The starting design was a 73-residue minibinder that lay against its target with a helix and neighbouring strands. The target was a bacterial ferric uptake regulator of the Fur family. All structures and binding outcomes here were computed, not measured.

Target sequence: MQQRDNRLTALKLEQFKETCKSHQIKLTPQRLLIYEELMTTDEHPSTDMLYQRVRTIFPTISFDTVNRTLLTFHELGLAEIVGGTGNSKRFDGDTTKHHHFQCLKCKKIFDVNYEPYNQLEVSQELEERFQVLRANVYLEGYCDQCKE

Starting binder sequence: MRFRVAGLDIEVVSSNEVIVRADDDGRILSARLRQYDDGDVDMTPDPDLSPEIESRAAREGIRVLAALELASQ

The two are predicted to dock like this:
Amino acid sequence: MQQRDNRLTALKLEQFKETCKSHQIKLTPQRLLIYEELMTTDEHPSTDMLYQRVRTIFPTISFDTVNRTLLTFHELGLAEIVGGTGNSKRFDGDTTKHHHFQCLKCKKIFDVNYEPYNQLEVSQELEERFQVLRANVYLEGYCDQCKE
Amino acid sequence: MRFRVAGLDIEVVSSNEVIVRADDDGRILSARLRQYDDGDVDMTPDPDLSPEIESRAAREGIRVLAALELASQ
């Protein structure tokens, strides 16, 4: 597993600044730091995982600050909460449509890119009953390192 | 107190305030960082500061502010 390329591009930073400005959210150094750490990882971190990473740079940051910031990012559409992960929220800085696999042993989450999953049909019955906004595939099992 | 880190000139204004300066495309531009009592940090960058230097200033400025806070304990 590799980290994504390690610097936030100027384009992504400008988009982040514009989103904060349009929602009247002040762009603070800790929000920049948390955003950068979220956007440069493909590990789909929990709040605690991201908190531990951010503390290596900003040791005096509180857990509550990281948690509030991630929830704000979700509300703004800057981060997605990975569906189906149970009790612990996992965050994804990649808000494009895609699917996930979680290993039940090591708890790692992997991106799943399989075009037929993008074309899931929602039955006419469900569309008549509900306003369906999103459909994603979430797979569980054991990854190649953990299957026995 | 002034020193250089990661291509940035950092001036410690007080135990809770730093000014970070950088050469941005031939201009010396700055960002001021201030830490409040609740631990939150604000940053006021010069308007023309490039996003990459702004991010670096935020990261290094926070690192210095945290070090100042820990040293005061």

From the strands, binder Leu33, Val41 and Met43 gathered around target Pro29, while binder Asp42 formed a salt bridge with target Lys26. Early in the helix, binder Pro51 rested on target Leu13 and Glu14, and binder Glu54 paired with target Lys17. Further along, binder Arg59 paired with target Glu36 and Glu37, and binder Ile62 covered target Pro29 and Phe58. The far end of the helix ran past target Pro59 and Thr60.

Round 1 tested S55A, and predicted affinity was similar to that of the parent, the best design so far. In the binder helix, Ser55 had hydrogen-bonded to target Glu36. Alanine instead touched target Leu13, and binder Ala58 gained contact with target Leu32, so added nonpolar packing may have offset the lost bond. The replacement was not kept.

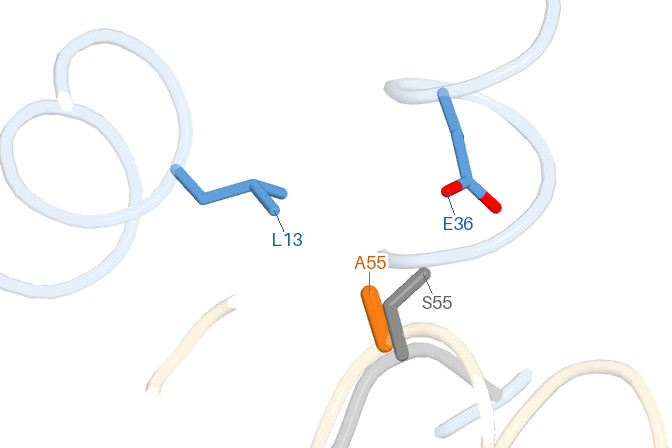
S55A beside target Leu13 and Glu36, with the old side chain gray, the new one orange and target residues blue. Each close-up shows one of several predicted models, with close polar atoms joined by dashes; the text counts only contacts that most of the models share.

In round 2, the S55T variant's modelled grip was looser than before. Threonine lay against target Leu13 and Glu36 without serine's hydrogen bond. Since alanine had lost that bond at no evident cost, the likelier problem was threonine's branched shape, which is awkward in a helix. Serine stayed.

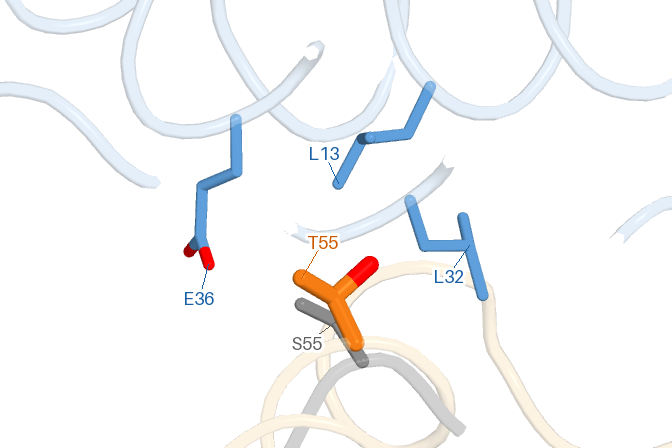
S55T with target Leu13, Leu32 and Glu36.

Round 3 considered A66S, which improved predicted binding. Late in the binder helix, Ala66 had touched target Phe58 and Pro59, whereas serine touched only Pro59. The contacts did not explain the gain. This variant became the parent.

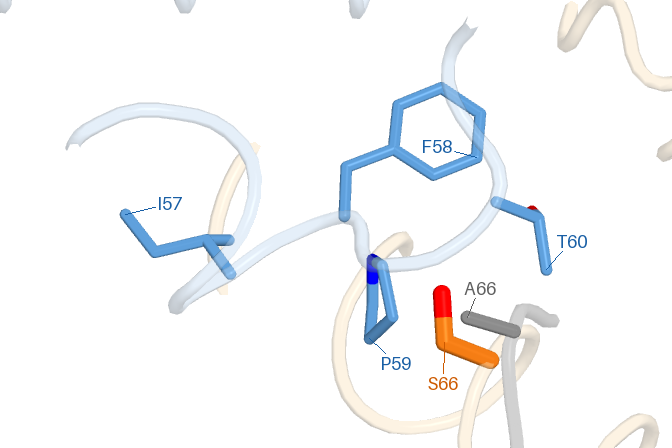
A66S with target Ile57, Phe58, Pro59 and Thr60.

In the round 4 model, R59K appeared to leave the binder worse at binding. Lysine kept the helix's contact with target Ile57 but lost the salt bridges to target Glu36 and Glu37, although binder Pro51 picked up target Glu14. Positive charge alone seemed insufficient: arginine's longer reach and broad guanidinium group probably let it span the adjacent acids. Arginine was retained.

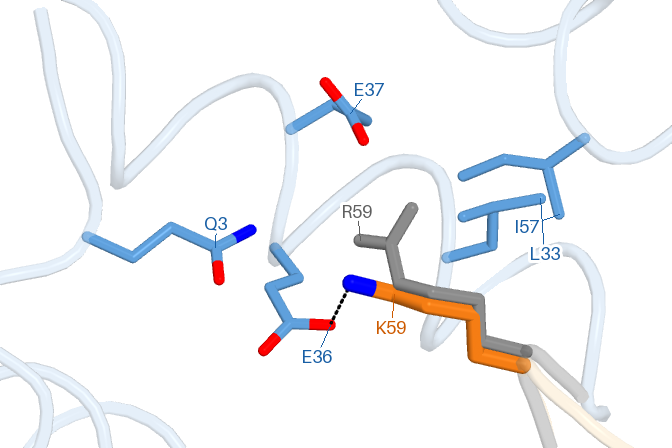
R59K with target Leu33, Glu36, Glu37 and Ile57.

For D42P with I62V in round 5, the computed verdict was a large loss. Binder Asp42 had paired with target Lys26, and binder Ile62 had sat against target Pro29, Ile57 and Phe58. The variant could not be placed reliably on the target, so its contacts were unknown. Proline removes a charge and can disrupt a strand, while valine shortens a nonpolar side chain. Either could have been responsible, and both were dropped.

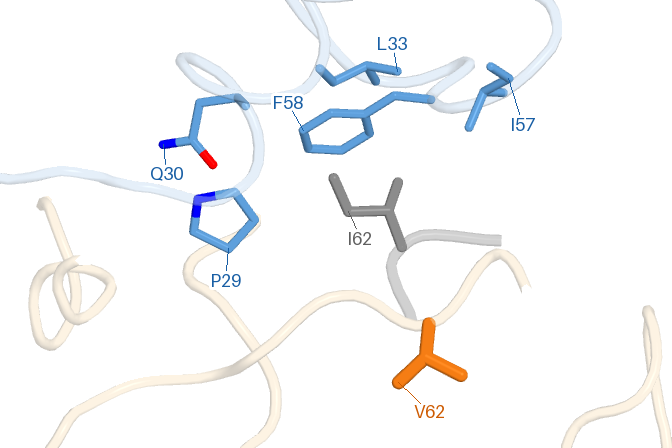
I62V, overlaid on the earlier design's pose, with target Pro29, Gln30, Leu33, Ile57 and Phe58.

With S66E present in round 6, the binder's hold was predicted to tighten. Where serine had met only target Pro59, glutamate lay along target Phe58, Pro59 and Thr60 and hydrogen-bonded to both the backbone and side chain of Thr60. Binder Pro51 also gained contact with target Glu14. Glutamate appeared to suit this target loop, offering methylene groups for packing and a carboxylate to accept hydrogen bonds. It was carried forward.

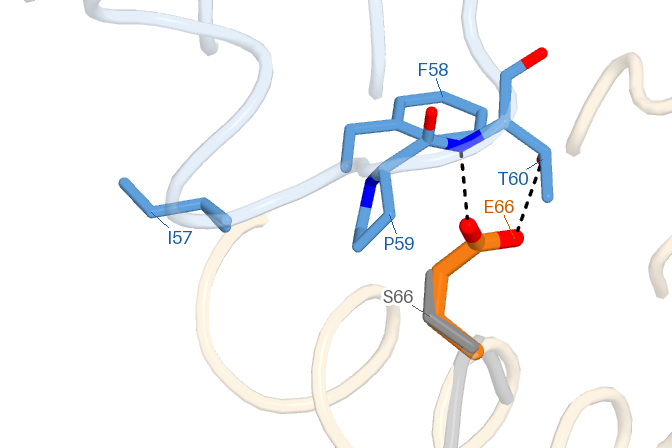
S66E with target Ile57, Phe58, Pro59 and Thr60.

Round 7 combined E52L and I62L, both in the helix, and predicted affinity was lower than the parent's. Binder Glu52 had touched target Ala10, and leucine there added target Asn6 and Thr9. At binder position 62, leucine kept target Pro29, Leu33 and Phe58 but lost Ile57. Binder Val41 lost its backbone hydrogen bond to target Gln30, and binder Glu66 lost target Phe58 and its bond to the Thr60 backbone. The pairing left the cause unassigned, and neither replacement was kept.

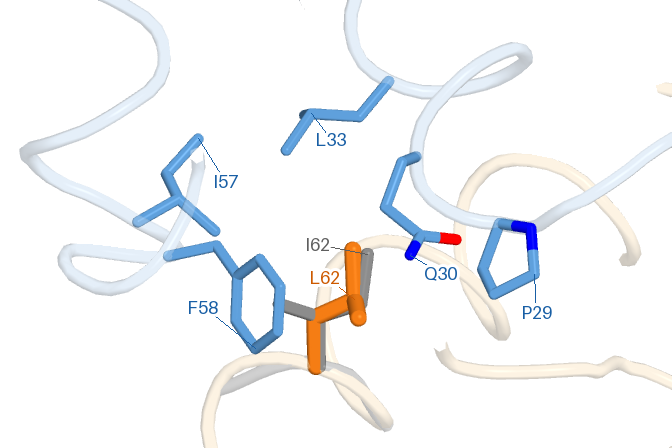
I62L in round 7, with target Pro29, Gln30, Leu33, Ile57 and Phe58.

Round 8 paired P51G with I62L, and the variant's computed grip was looser. At the start of the binder helix, glycine exchanged proline's packing on target Leu13 and Glu14 for a backbone hydrogen bond to Glu14, and the backbone of binder Leu49 bonded to target Lys17. Binder Leu62 again missed target Ile57, and the same losses recurred at binder Val41 and Glu66, pointing toward the shared replacement. The parent was unchanged.

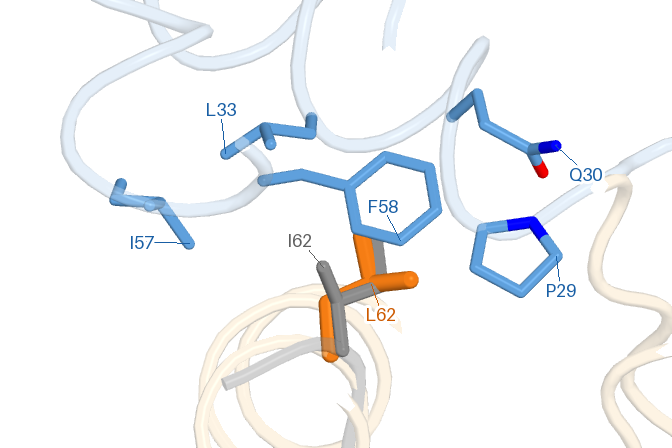
I62L in round 8, with target Pro29, Gln30, Leu33, Ile57 and Phe58.

Round 9 took I62L alone, which greatly worsened predicted binding. Contact with target Ile57 disappeared, as did the bond from binder Val41 to target Gln30. Binder Ser55 also left target Leu13, and binder Glu66 left target Phe58. Leucine matches isoleucine in size but branches further from the backbone, and that shape may have shifted how the whole binder sat. Isoleucine stayed. Why the paired variants suffered less was unclear.

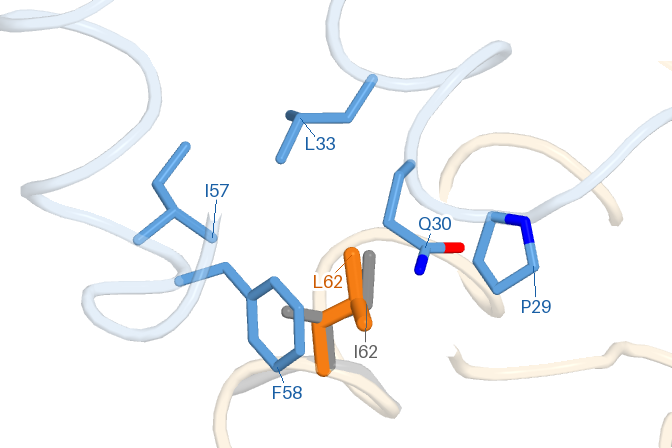
I62L alone, with target Pro29, Gln30, Leu33, Ile57 and Phe58.

As modelled in round 10, P51G with E54L appeared to make the design better at binding. The backbones of binder Gly51 and Leu49 again bonded to target Glu14 and Lys17, respectively. In the helix, binder Leu54 lay against target Lys17 in place of the former salt bridge. Removing the proline ring frees a backbone NH, and leucine can rest on the hydrocarbon part of lysine, so either might have helped. Neither was tested alone, and both entered the parent.

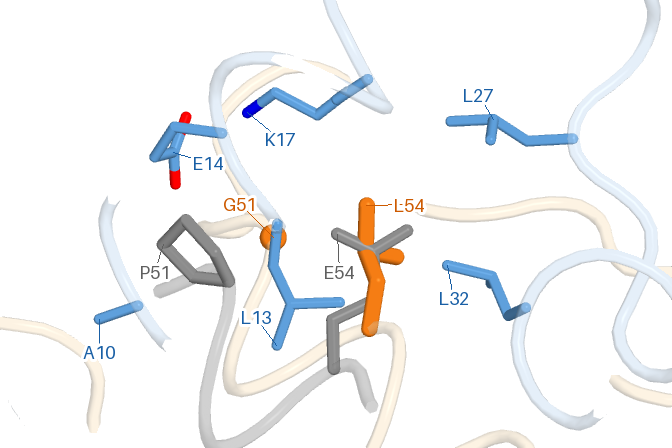
P51G and E54L with target Leu13, Glu14, Lys17 and Leu32.

In round 11, the predicted result for I62L on this parent was a loss. Leucine again failed to reach target Ile57, and binder Glu66 lost both its contact with target Phe58 and its hydrogen bonds to target Thr60. The fit at binder position 62 seemed to govern how the next helical turn met the target loop. The replacement was discarded.

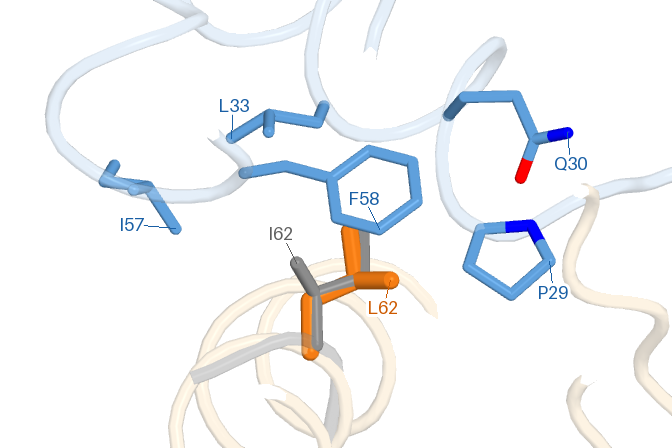
I62L in round 11, with target Pro29, Gln30, Leu33, Ile57 and Phe58.

With Q35L and I62L both present in round 12, the hold was expected to loosen. On a binder strand, Gln35 had grazed target Phe58 and Thr60, while leucine grazed only Phe58. Binder Leu62 lacked target Ile57, binder Val41 lost its bond to target Gln30, and binder Glu66 lost target Phe58 and the Thr60 backbone bond. This resembled the earlier I62L variants, though Q35L could have contributed. Neither was kept.

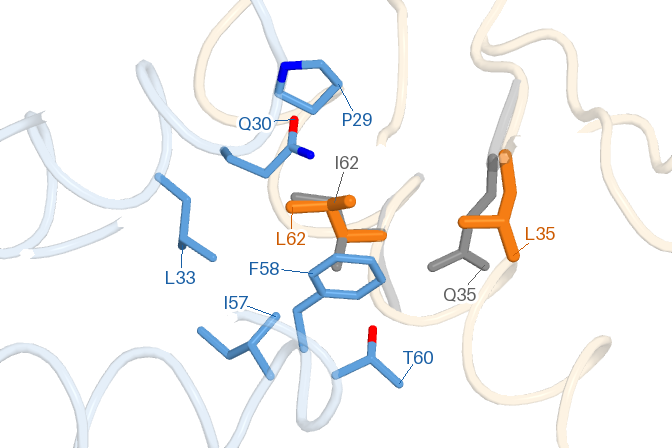
I62L and Q35L with target Pro29, Ile57, Phe58 and Thr60.

Round 13 isolated Q35L, and computed affinity was lower than the parent's. Leucine made no lasting contact with the target, and binder Glu66 lost its bond to the backbone of target Thr60. Although glutamine was only at the fringe of the interface, its amide may have supported that polar arrangement. It was retained.

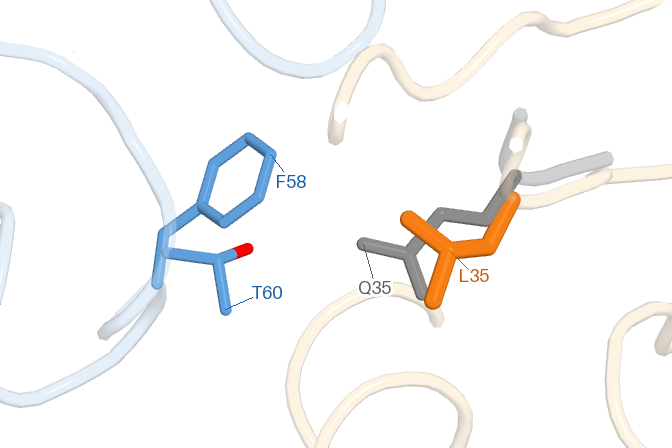
Q35L with target Phe58 and Thr60.

In round 14, the L70A variant's predicted grip was neither tighter nor looser. Near the end of the helix, binder Leu70 had touched target Pro59 and Thr60 in the starting design, but had no persistent contact in this parent. Alanine had none either, which probably explained the indifference. The parent stood.

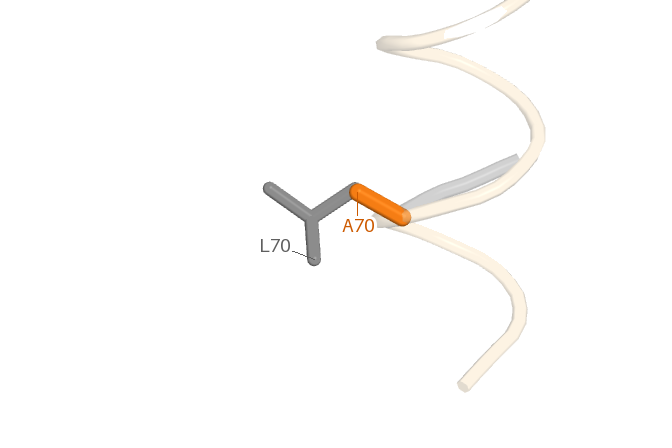
L70A, with no target residue near enough to be drawn.

Round 15 considered L49R with S50E, which made modelled binding much worse. Both sat in the binder loop leading into the helix. Binder Arg49 only brushed target Lys17, without the earlier backbone hydrogen bond. Binder Ser50 had lightly touched target Glu14 and Lys17, whereas glutamate brushed only Lys17, and binder Ser55 lost target Leu13. Placing arginine near a lysine and glutamate near another glutamate may have pushed the loop away, but the effects were not separated. Both were dropped.

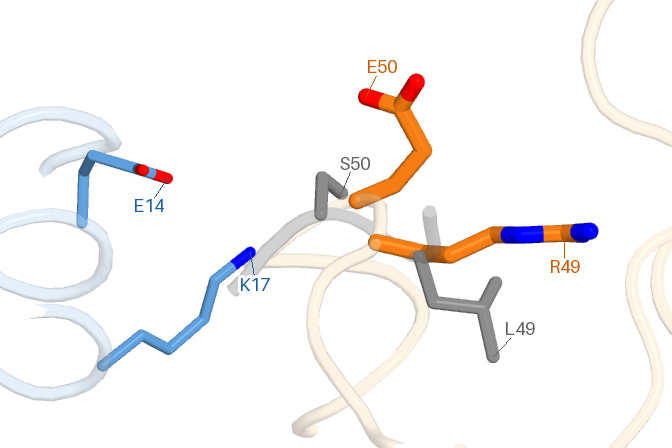
L49R and S50E with target Glu14 and Lys17.

In the round 16 model, S55A appeared to leave binding no better or worse. Alanine kept contact with target Leu13 and gave up the hydrogen bond to target Glu36, while binder Leu54 gained target Leu32. As in round 1, that bond seemed dispensable. Serine remained in the parent.

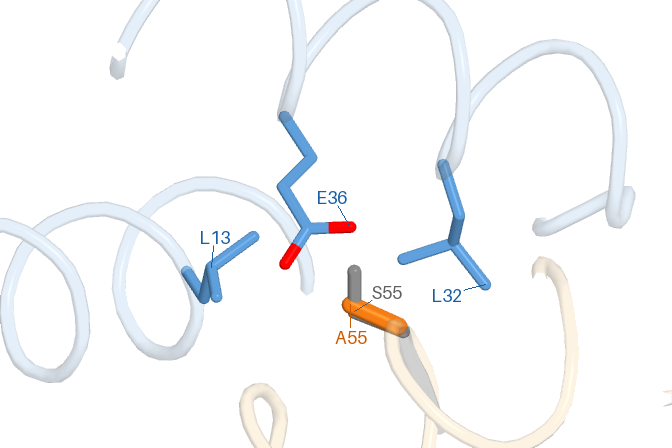
S55A with target Leu13, Leu32 and Glu36.

For E52L alone in round 17, the computed verdict was essentially no change. Binder Glu52 had skimmed target Ala10, Leu13 and Glu14, and leucine skimmed only the latter two. The position seemed too peripheral to matter much, consistent with I62L having driven the loss in round 7. The replacement was not adopted.

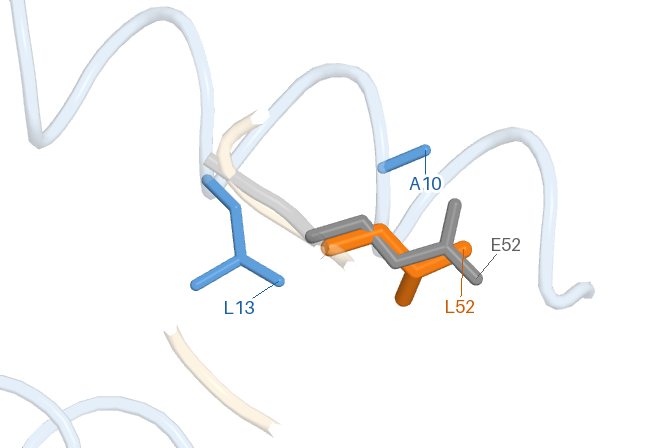
E52L with target Ala10 and Leu13.

The best design overall came from round 10 and differed from the start by P51G, E54L and A66E, the last reached by way of serine. Its predicted binding was far better than the starting design's, and its interface was modelled with confidence.

Final binder sequence: MRFRVAGLDIEVVSSNEVIVRADDDGRILSARLRQYDDGDVDMTPDPDLSGEILSRAAREGIRVLEALELASQ

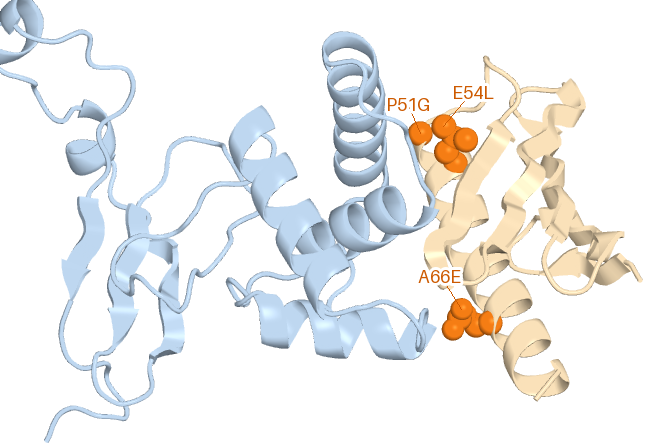
The whole final complex, with the target pale blue, the binder pale orange and side chains that differ from the start as orange spheres.

The predictions favored a nonpolar centre around target Pro29 and Phe58, supplied by binder Leu33, Val41, Met43, Ala58 and Ile62. Position 62 called for isoleucine, which reached target Ile57 where leucine never did. Around this centre, they favored binder Arg59 against target Glu36 and Glu37, and binder Glu66 against target Thr60, with binder Gln35 nearby. Binder Asp42 kept its salt bridge to target Lys26, though it was never tested alone. At the start of the helix, binder Gly51 and Leu54 were favored as a pair, with backbone hydrogen bonds to target Glu14 and Lys17. Binder position 55 suited a small serine or alanine, while 52 tolerated leucine and 70 alanine. The predictions argued against threonine at binder position 55, lysine at 59, leucine at 35 or 62, and the combinations D42P with I62V and L49R with S50E.